# Antibody variants against a Flavobacterium cystatin domain-containing protein

The target is a cystatin domain-containing protein from Flavobacterium: MSDNAQLENETLLGGWTNYHAPTPADLAVFSEALNGLLGVRYRPTLVATQIVSGTNYRFQCIASVVHSGLTYDVIASIYRPLRGKSVLVEITPI

The starting antibody Fv, numbered sequentially along each chain, is: VH: QVQLVQSGAEVKKPGASVKVSCKASGYTFTNYFMEWVRQAPRQGLEWMGEIWPLINIKRLNQKFKDRVTMTRDTSTSTVYMELSSLRSEDTAVYYCARLHYELGLDYWGQGTLVTVSS VL: DIVMTQTPLSLSVTPGQPASISCRSSQSLLSSDGYTFLYWYLHKPGQPPQLLIYEVSNRASGVPDRFSGSGSGTDFTLKISRVEAEDVGVYYCMQGSQLSTTFGGGTKVEIK

Computed backbone of the complex, before any changes:
């Protein structure tokens, strides 16, 4: 194993990961945070995380109004606390 | 509870402009497109356009695009539709409606009558 | 733009009898993702339009089960199994497509 792999693991405590495909657990966090906010459909494509007291998520998303077919690239920022429900912090354009 | 409250009725002369407001409450304003639909006397419903308050993106019916301006104020959760160069055929009730990605136009404002007469 | 054609233009219905309204689109409303963005609205006198049916066949919250929607592709139907006095008004189909939103011309339902 390379020292870079171990160092990357250690620096992830408070740093952001690289963007990667969302796992099923990541998608569950996404779904919980966007539940009830269904004006626009968001399809997450990539995610990065940051360990804090809980976990911060940045989801790259394709956003669309389902009936129009037009799409926009956005970042959904979500905070998952140690206890309680994941919450949507903001949505920003890429 | 979701509410959309529109500004009051207006009487205008041909060539003037009208600006109708739509104040939203009871939901996260920026996460839903707001649509504008009008109905002229003895006519059906006609889509005018939409605005996404989050990032201020608009899509307008080509019929109106040179005469319609849509704006929003996120601090007051209000959308505005301004129609310029008014003609008598613009006499109508103007509605705002919230667009839900699955349900479509699920909540509507009470409507604003705009009368254009000389 | 997708043209939405409703028939009939009006219906005069004996209370308790069924009603059927047709909506035809000039192009298929089936999206590449397999969704069909076809909606039905009721516009009662003195009120704003009210959502009845979304995505062809799903009743909106609080809509009585006497209302049902069906269809696919370009042909869609709204049925009222037993018309009641409160059902009077103008019914509109609506499509949401990639380019625009369009309504059918409306079908006026009256009690005779």
């Amino acid at each position: 194993m390379s020292d870079n792999a171990q160092l990357e693991n250690e620096t992830l405590l408070g740093g952001w990961t690289n963007y990667h495909a969302p796992t099923p657990a990541d998608l569950a966090v996404f779904s919980e945070a966007l539940n009830g906010l269904l004006g626009v459909r968001y399809r997450p494509t990539l995610v990065a995380t940051q360990i804090v007291s809980g976990t911060n998520y940045r989801f790259q998303c394709i956003a669309s109004v389902v009936h129009s077919g037009l799409t926009y690239d956005v970042i959904a920022s979500i905070y998952r606390p140690l206890r309680g429900k994941s919450v949507l912090v903001e949505i920003t354009p890429i | 509870q979701v509410q959309l409250v529109q500004s009051g009725a207006e009487v205008k002369k041909p060539g003037a402009s009208v600006k109708v407001s739509c104040k939203a409450s009871g939901y996260t304003f920026t996460n839903y497109f707001m649509e504008w639909v009008r109905q002229a006397p003895r006519q059906g419903l006609e889509w005018m356009g939409e605005i996404w308050p989050l990032i201020n993106i608009k899509r307008l019916n080509q019929k109106f695009k040179d005469r319609v301006t849509m704006t929003r104020d996120t601090s007051t959760s209000t959308v505005y539709m301004e129609l310029s160069s008014l003609r008598s055929e613009d006499t109508a009730v103007y509605y705002c409606a919230r667009l839900h990605y699955e349900l479509g136009l699920d909540y509507w404002g009470q409507g604003t009558l705009v009368t254009v007469s000389s | 733009d997708i043209v939405m054609t409703q028939t009939p233009l009006s219906l005069s219905v004996t209370p308790g009898q069924p009603a059927s309204i047709s909506c035809r689109s000039s192009q298929s409303l089936l999206s590449s993702d397999g969704y069909t963005f076809l909606y039905w609205y009721l516009h009662k006198p003195g009120q704003p339009p009210q959502l009845l049916i979304y995505e062809v066949s799903n009743r909106a919250s609080g809509v009585p089960d006497r209302f049902s929607g069906s269809g696919s592709g370009t042909d869609f139907t709204l049925k009222i199994s037993r018309v009641e006095a409160e059902d009077v008004g103008v019914y509109y189909c609506m499509q949401g497509s990639q380019l625009s939103t369009t309504f059918g011309g409306g079908t006026k339902v009256e009690i005779k």

All structures and binding effects described here, however plausible, are computed predictions rather than measurements.

## 1. Heavy F33I

The edit F33I, in heavy CDR-H1, is predicted to be damaging relative to the parent, the best design so far. Heavy Phe33 rests against target Val40 and Val65, and branched isoleucine probably covers them less well than a flat ring does. The variant cannot be placed reliably on the target, so its contacts cannot confirm this. Phenylalanine stays.

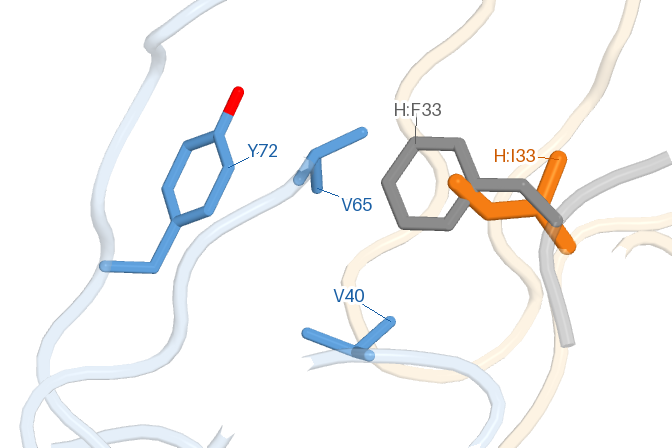
Heavy F33I, with the old side chain in gray, the new one in orange, and target Val40, Val65 and Tyr72 in blue. Only one of the repeated predictions is pictured each time, with dashes for its possible hydrogen bonds; only those that persist from model to model count as bonds in the text.

## 2. Light Y39S

In light CDR-L1, Y39S is predicted to be tolerated. Neither tyrosine nor serine holds a lasting contact with the target, which may be why the ring is dispensable. Elsewhere, heavy Trp52 picks up target Ala63 and heavy Tyr101 settles against target Gly39, without net benefit. The parent is unchanged.

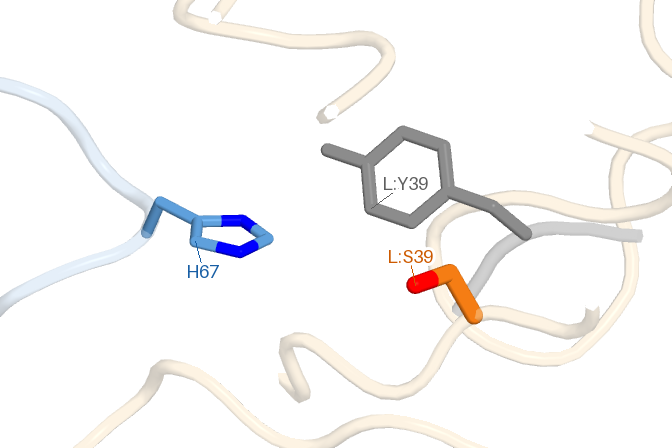
Light Y39S, shown with target His67.

## 3. Heavy Y101W

Enlarging a heavy CDR-H3 ring with Y101W is predicted to be neutral. Heavy Tyr101 lies against target Leu38, Val40, Arg41 and Val66, and forms backbone hydrogen bonds with Leu38 and Gly39. Tryptophan preserves most of this but loses the Val66 contact and the bond to Leu38.

Meanwhile, heavy Leu99 meets target Val66, and light Asp33 forms a salt bridge with target Arg41. Gains and losses appear to cancel, and the edit is not kept.

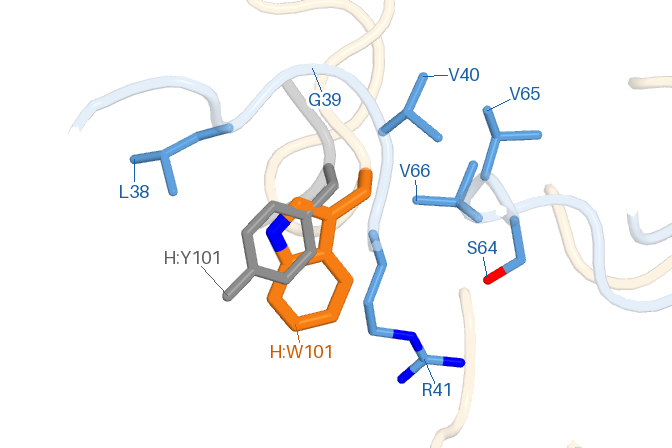
Heavy Y101W among target Leu38, Gly39, Val40, Arg41 and Val66.

## 4. Light L99E

The prediction for L99E, in light CDR-L3, is that it is tolerated. Leucine only grazes target Ser68, and glutamate finds no consistent partner, so the charge probably sits outside the working interface. Heavy Trp52 gains contact with target Ala63, but the parent stands.

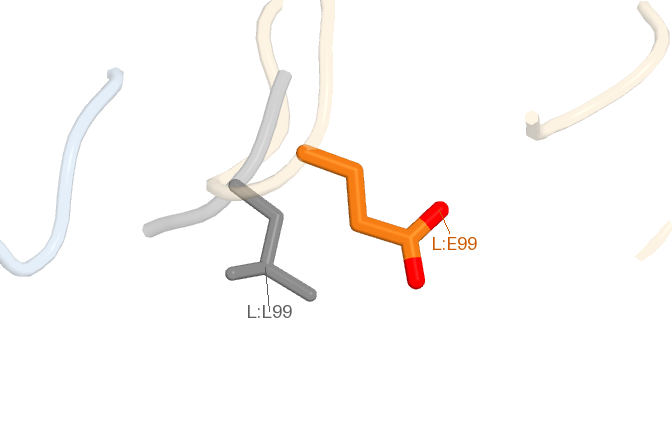
Light L99E, with no target residue near enough to draw.

## 5. Heavy W52L

W52L, in heavy CDR-H2, is predicted to be severely damaging. Heavy Trp52 spans target Val40 and Tyr72, whereas the leucine variant has no dependable modelled placement. Leucine is also hydrophobic, so the likely problem is losing the broad indole ring. The parent keeps tryptophan.

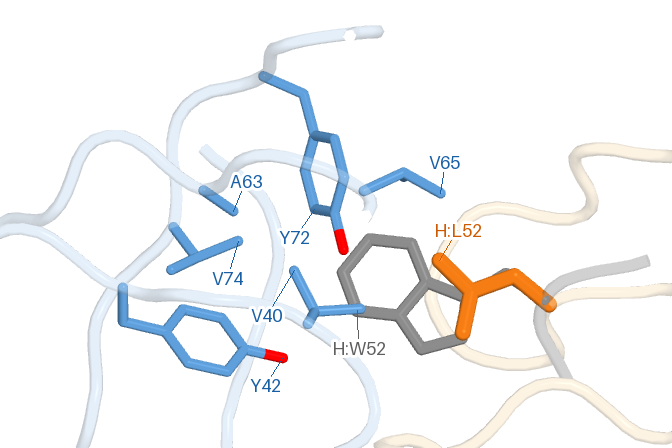
Heavy W52L facing target Val40, Tyr42, Val65 and Tyr72.

## 6. Heavy N31H

The heavy CDR-H1 edit N31H is predicted to be advantageous. Asparagine merely brushes target Leu37, Gly39, Val40 and Tyr42, while histidine sits firmly against target Leu37 and Ile91. Its ring plausibly offers these nonpolar side chains a better packing surface. Next door, heavy Tyr32 gains a hydrogen bond to the backbone of target Leu38, although heavy Tyr101 stops packing against that residue. This variant becomes the parent.

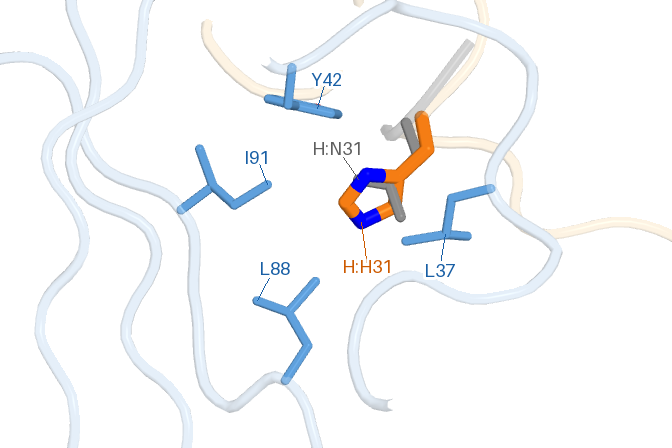
Heavy N31H beside target Leu37, Tyr42 and Ile91.

## 7. Light G96S

Adding a small side chain to light CDR-L3 with G96S is predicted to be tolerated. Serine makes fuller contact with target His67 than glycine does. Heavy Tyr101 also gains packing against target Leu38 and Gly39, but heavy His31 loses target Ile91. These changes may offset one another, and glycine remains.

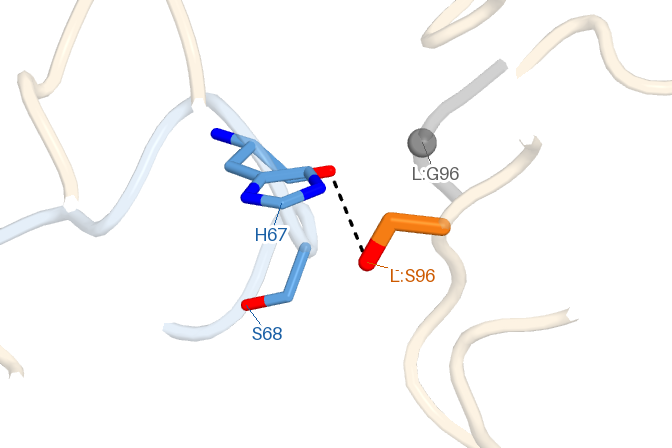
Light G96S near target His67 and Ser68.

## 8. Light Q98H

Q98H, also in light CDR-L3, is predicted to be neutral. Glutamine skims target His67 and Ser68, and histidine skims only Ser68. With such faint contact there seems little to gain or lose, and the edit is set aside.

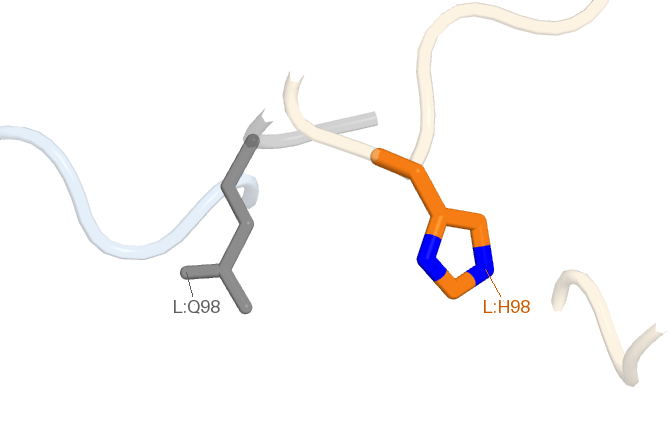
Light Q98H, with the old binder superimposed on the new pose and no target residue close enough to draw.

## 9. Light F37Y

F37Y adds a hydroxyl in light CDR-L1 and is predicted to be tolerated. The ring stays against target Val66 and now reaches His67, while heavy Tyr101 gains packing against target Leu38 and Gly39. The contacts do not explain why this brings no benefit. The parent keeps phenylalanine.

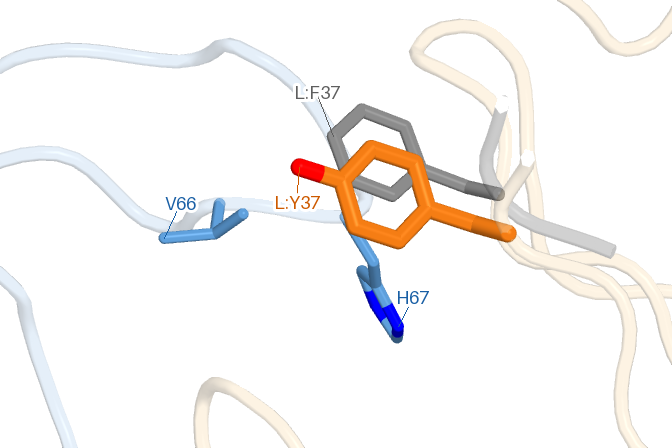
Light F37Y alongside target Val66 and His67.

## 10. Light S31R

For S31R, in light CDR-L1, the predicted effect is advantageous. Serine has no persistent target contact, but arginine hydrogen-bonds to the backbone of target Val66. Reach is the likely reason: a long side chain tipped with donors can find a backbone carbonyl, even on a hydrophobic residue. The edit joins heavy N31H in the parent.

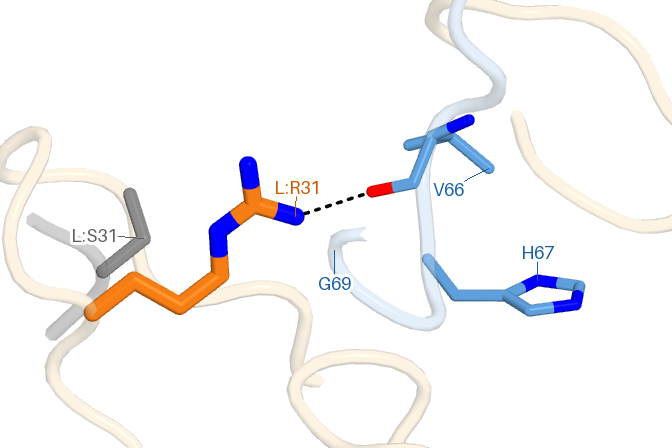
Light S31R with target Val66, His67 and Gly69.

## 11. Light G96I

Placing isoleucine in light CDR-L3 with G96I is predicted to be advantageous. In the current parent, light Gly96 shares a backbone hydrogen bond with target Ser68. Isoleucine instead presses against target His67, and the antibody shifts. Heavy Phe33 and Glu50 now also meet target His67, and heavy Ile55 meets target Ile91, while heavy Tyr32 loses its hold on target Leu38 and Gly39.

Serine here also contacts target His67, without benefit, so nonpolar bulk or the accompanying shift may be what matters. The comparison is imperfect because the parents differ. G96I is carried forward.

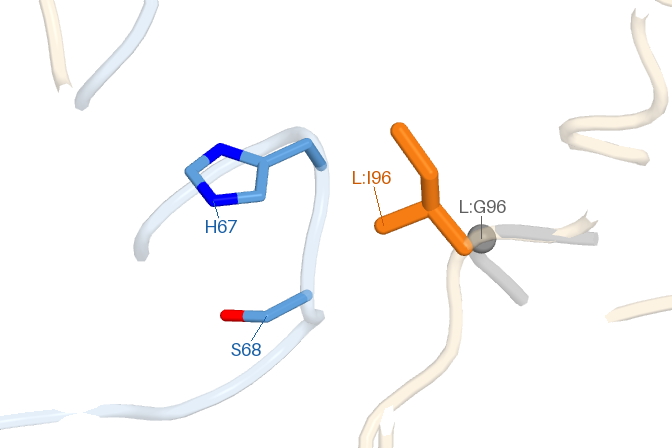
Light G96I near target His67 and Ser68, with the old binder superimposed on the new pose.

## 12. Heavy W52I

In heavy CDR-H2, W52I is predicted to be strongly damaging. Tryptophan's packing against target Val40 and Tyr72 gives way to a glancing contact with Val65. Heavy Glu50 also loses its packing with target His67, as does heavy Tyr101 with target Val66. New contacts from heavy Phe33 to target Gly39 and heavy Leu54 to target Leu37 do not compensate. Together with W52L, this suggests that a smaller aliphatic group cannot replace the indole, which stays.

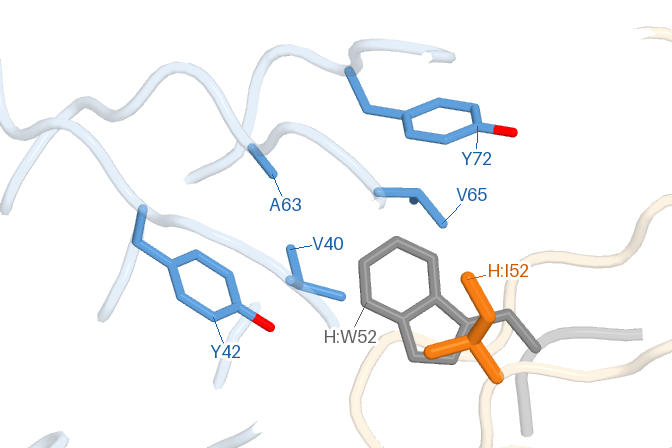
Heavy W52I facing target Val40, Tyr42, Val65 and Tyr72.

## 13. Heavy Y101S

Removing a heavy CDR-H3 ring with Y101S is predicted to be highly damaging. In this parent, heavy Tyr101 lies against target Leu38, Gly39 and Val66. Serine trades that packing for hydrogen bonds to the backbone of target Leu38. Since tryptophan is tolerated in an earlier parent, a large aromatic surface seems to count for more here than those bonds. Tyrosine is retained.

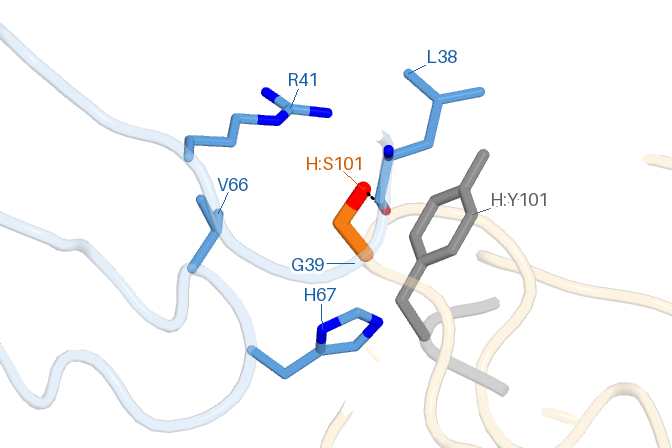
Heavy Y101S among target Leu38, Gly39, Arg41 and Val66.

## 14. Light Q98G

Q98G strips a side chain from light CDR-L3 and is predicted to be tolerated. Light Gln98 now shares a backbone hydrogen bond with target Ser68 and leans on target Leu70. Glycine keeps the bond, which needs no side chain, and the lost packing appears to matter little. The edit is not adopted.

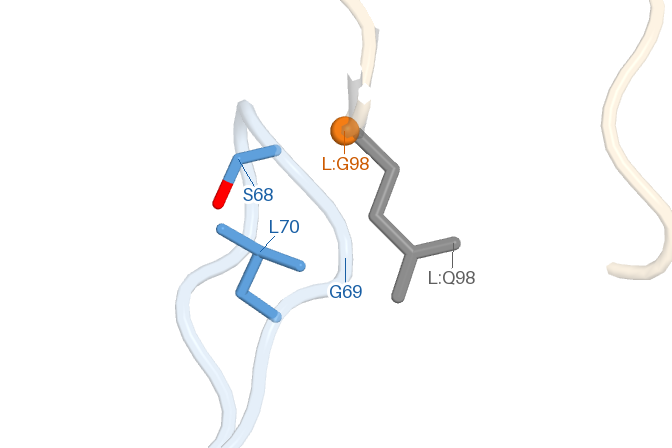
Light Q98G beside target Ser68, Gly69 and Leu70.

## 15. Light Q98H

On the current parent, light Q98H is again predicted to be neutral. Histidine preserves both the backbone bond to target Ser68 and the contact with target Leu70, though heavy Tyr101 loses target Val66. Glutamine, glycine and histidine fare alike, suggesting that this CDR-L3 position contributes mainly its backbone. Glutamine remains.

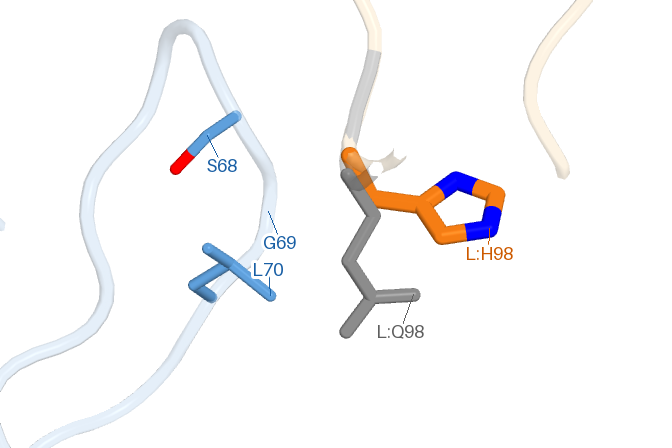
Light Q98H beside target Ser68, Gly69 and Leu70.

## 16. Heavy I55V

Trimming heavy CDR-H2 with I55V is predicted to be advantageous. Valine keeps isoleucine's contact with target Ile91 and adds Thr92. Nearby, heavy Trp52 gains target Tyr42 and heavy Leu54 gains target Leu37. The smaller side chain may let the whole loop seat more closely, and the edit is kept.

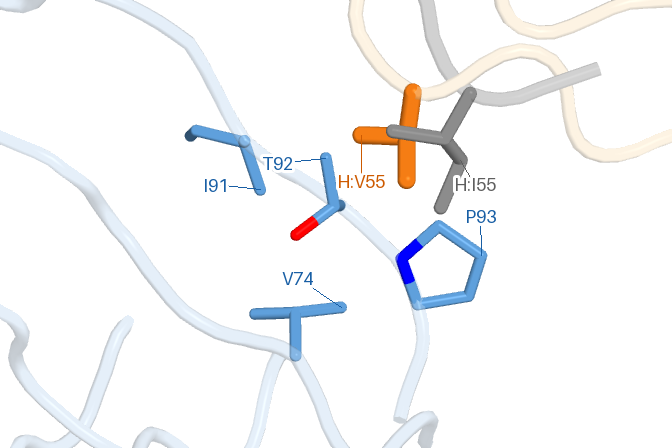
Heavy I55V near target Val74, Ile91, Thr92 and Pro93.

## The resulting design

The best design overall combines heavy N31H and I55V with light S31R and G96I. It is predicted to bind far better than the start, with a confidently modelled interface.

Its sequence is: VH: QVQLVQSGAEVKKPGASVKVSCKASGYTFTHYFMEWVRQAPRQGLEWMGEIWPLVNIKRLNQKFKDRVTMTRDTSTSTVYMELSSLRSEDTAVYYCARLHYELGLDYWGQGTLVTVSS VL: DIVMTQTPLSLSVTPGQPASISCRSSQSLLRSDGYTFLYWYLHKPGQPPQLLIYEVSNRASGVPDRFSGSGSGTDFTLKISRVEAEDVGVYYCMQISQLSTTFGGGTKVEIK

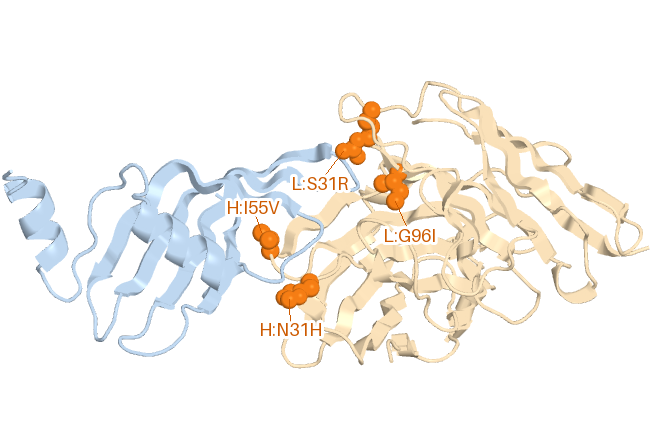
The whole final complex, with the target in pale blue, the binder in pale orange and side chains that differ from the start as orange spheres.

## What this target wants from a binder

The predictions favor aromatic heavy-chain residues over the target's largely hydrophobic surface: Phe33 against target Val40 and Val65, Trp52 against target Val40, Tyr42 and Tyr72, and a large ring at heavy 101 against target Leu38 and Gly39. Around these, they favor histidine at heavy 31, beside target Leu37, and compact valine at heavy 55, beside target Ile91 and Thr92.

At the target loop containing Val66 and His67, they favor a long hydrogen-bond donor, arginine, at light 31 and nonpolar isoleucine at light 96. Light 98 accepts varied side chains while its backbone pairs with target Ser68, and the edits tried at light 37, 39 and 99 make little predicted difference.

The change to avoid is replacing the rings at heavy 33, 52 or 101 with smaller, nonaromatic side chains. In these predictions, neither staying hydrophobic nor adding hydrogen bonds makes up for the lost ring.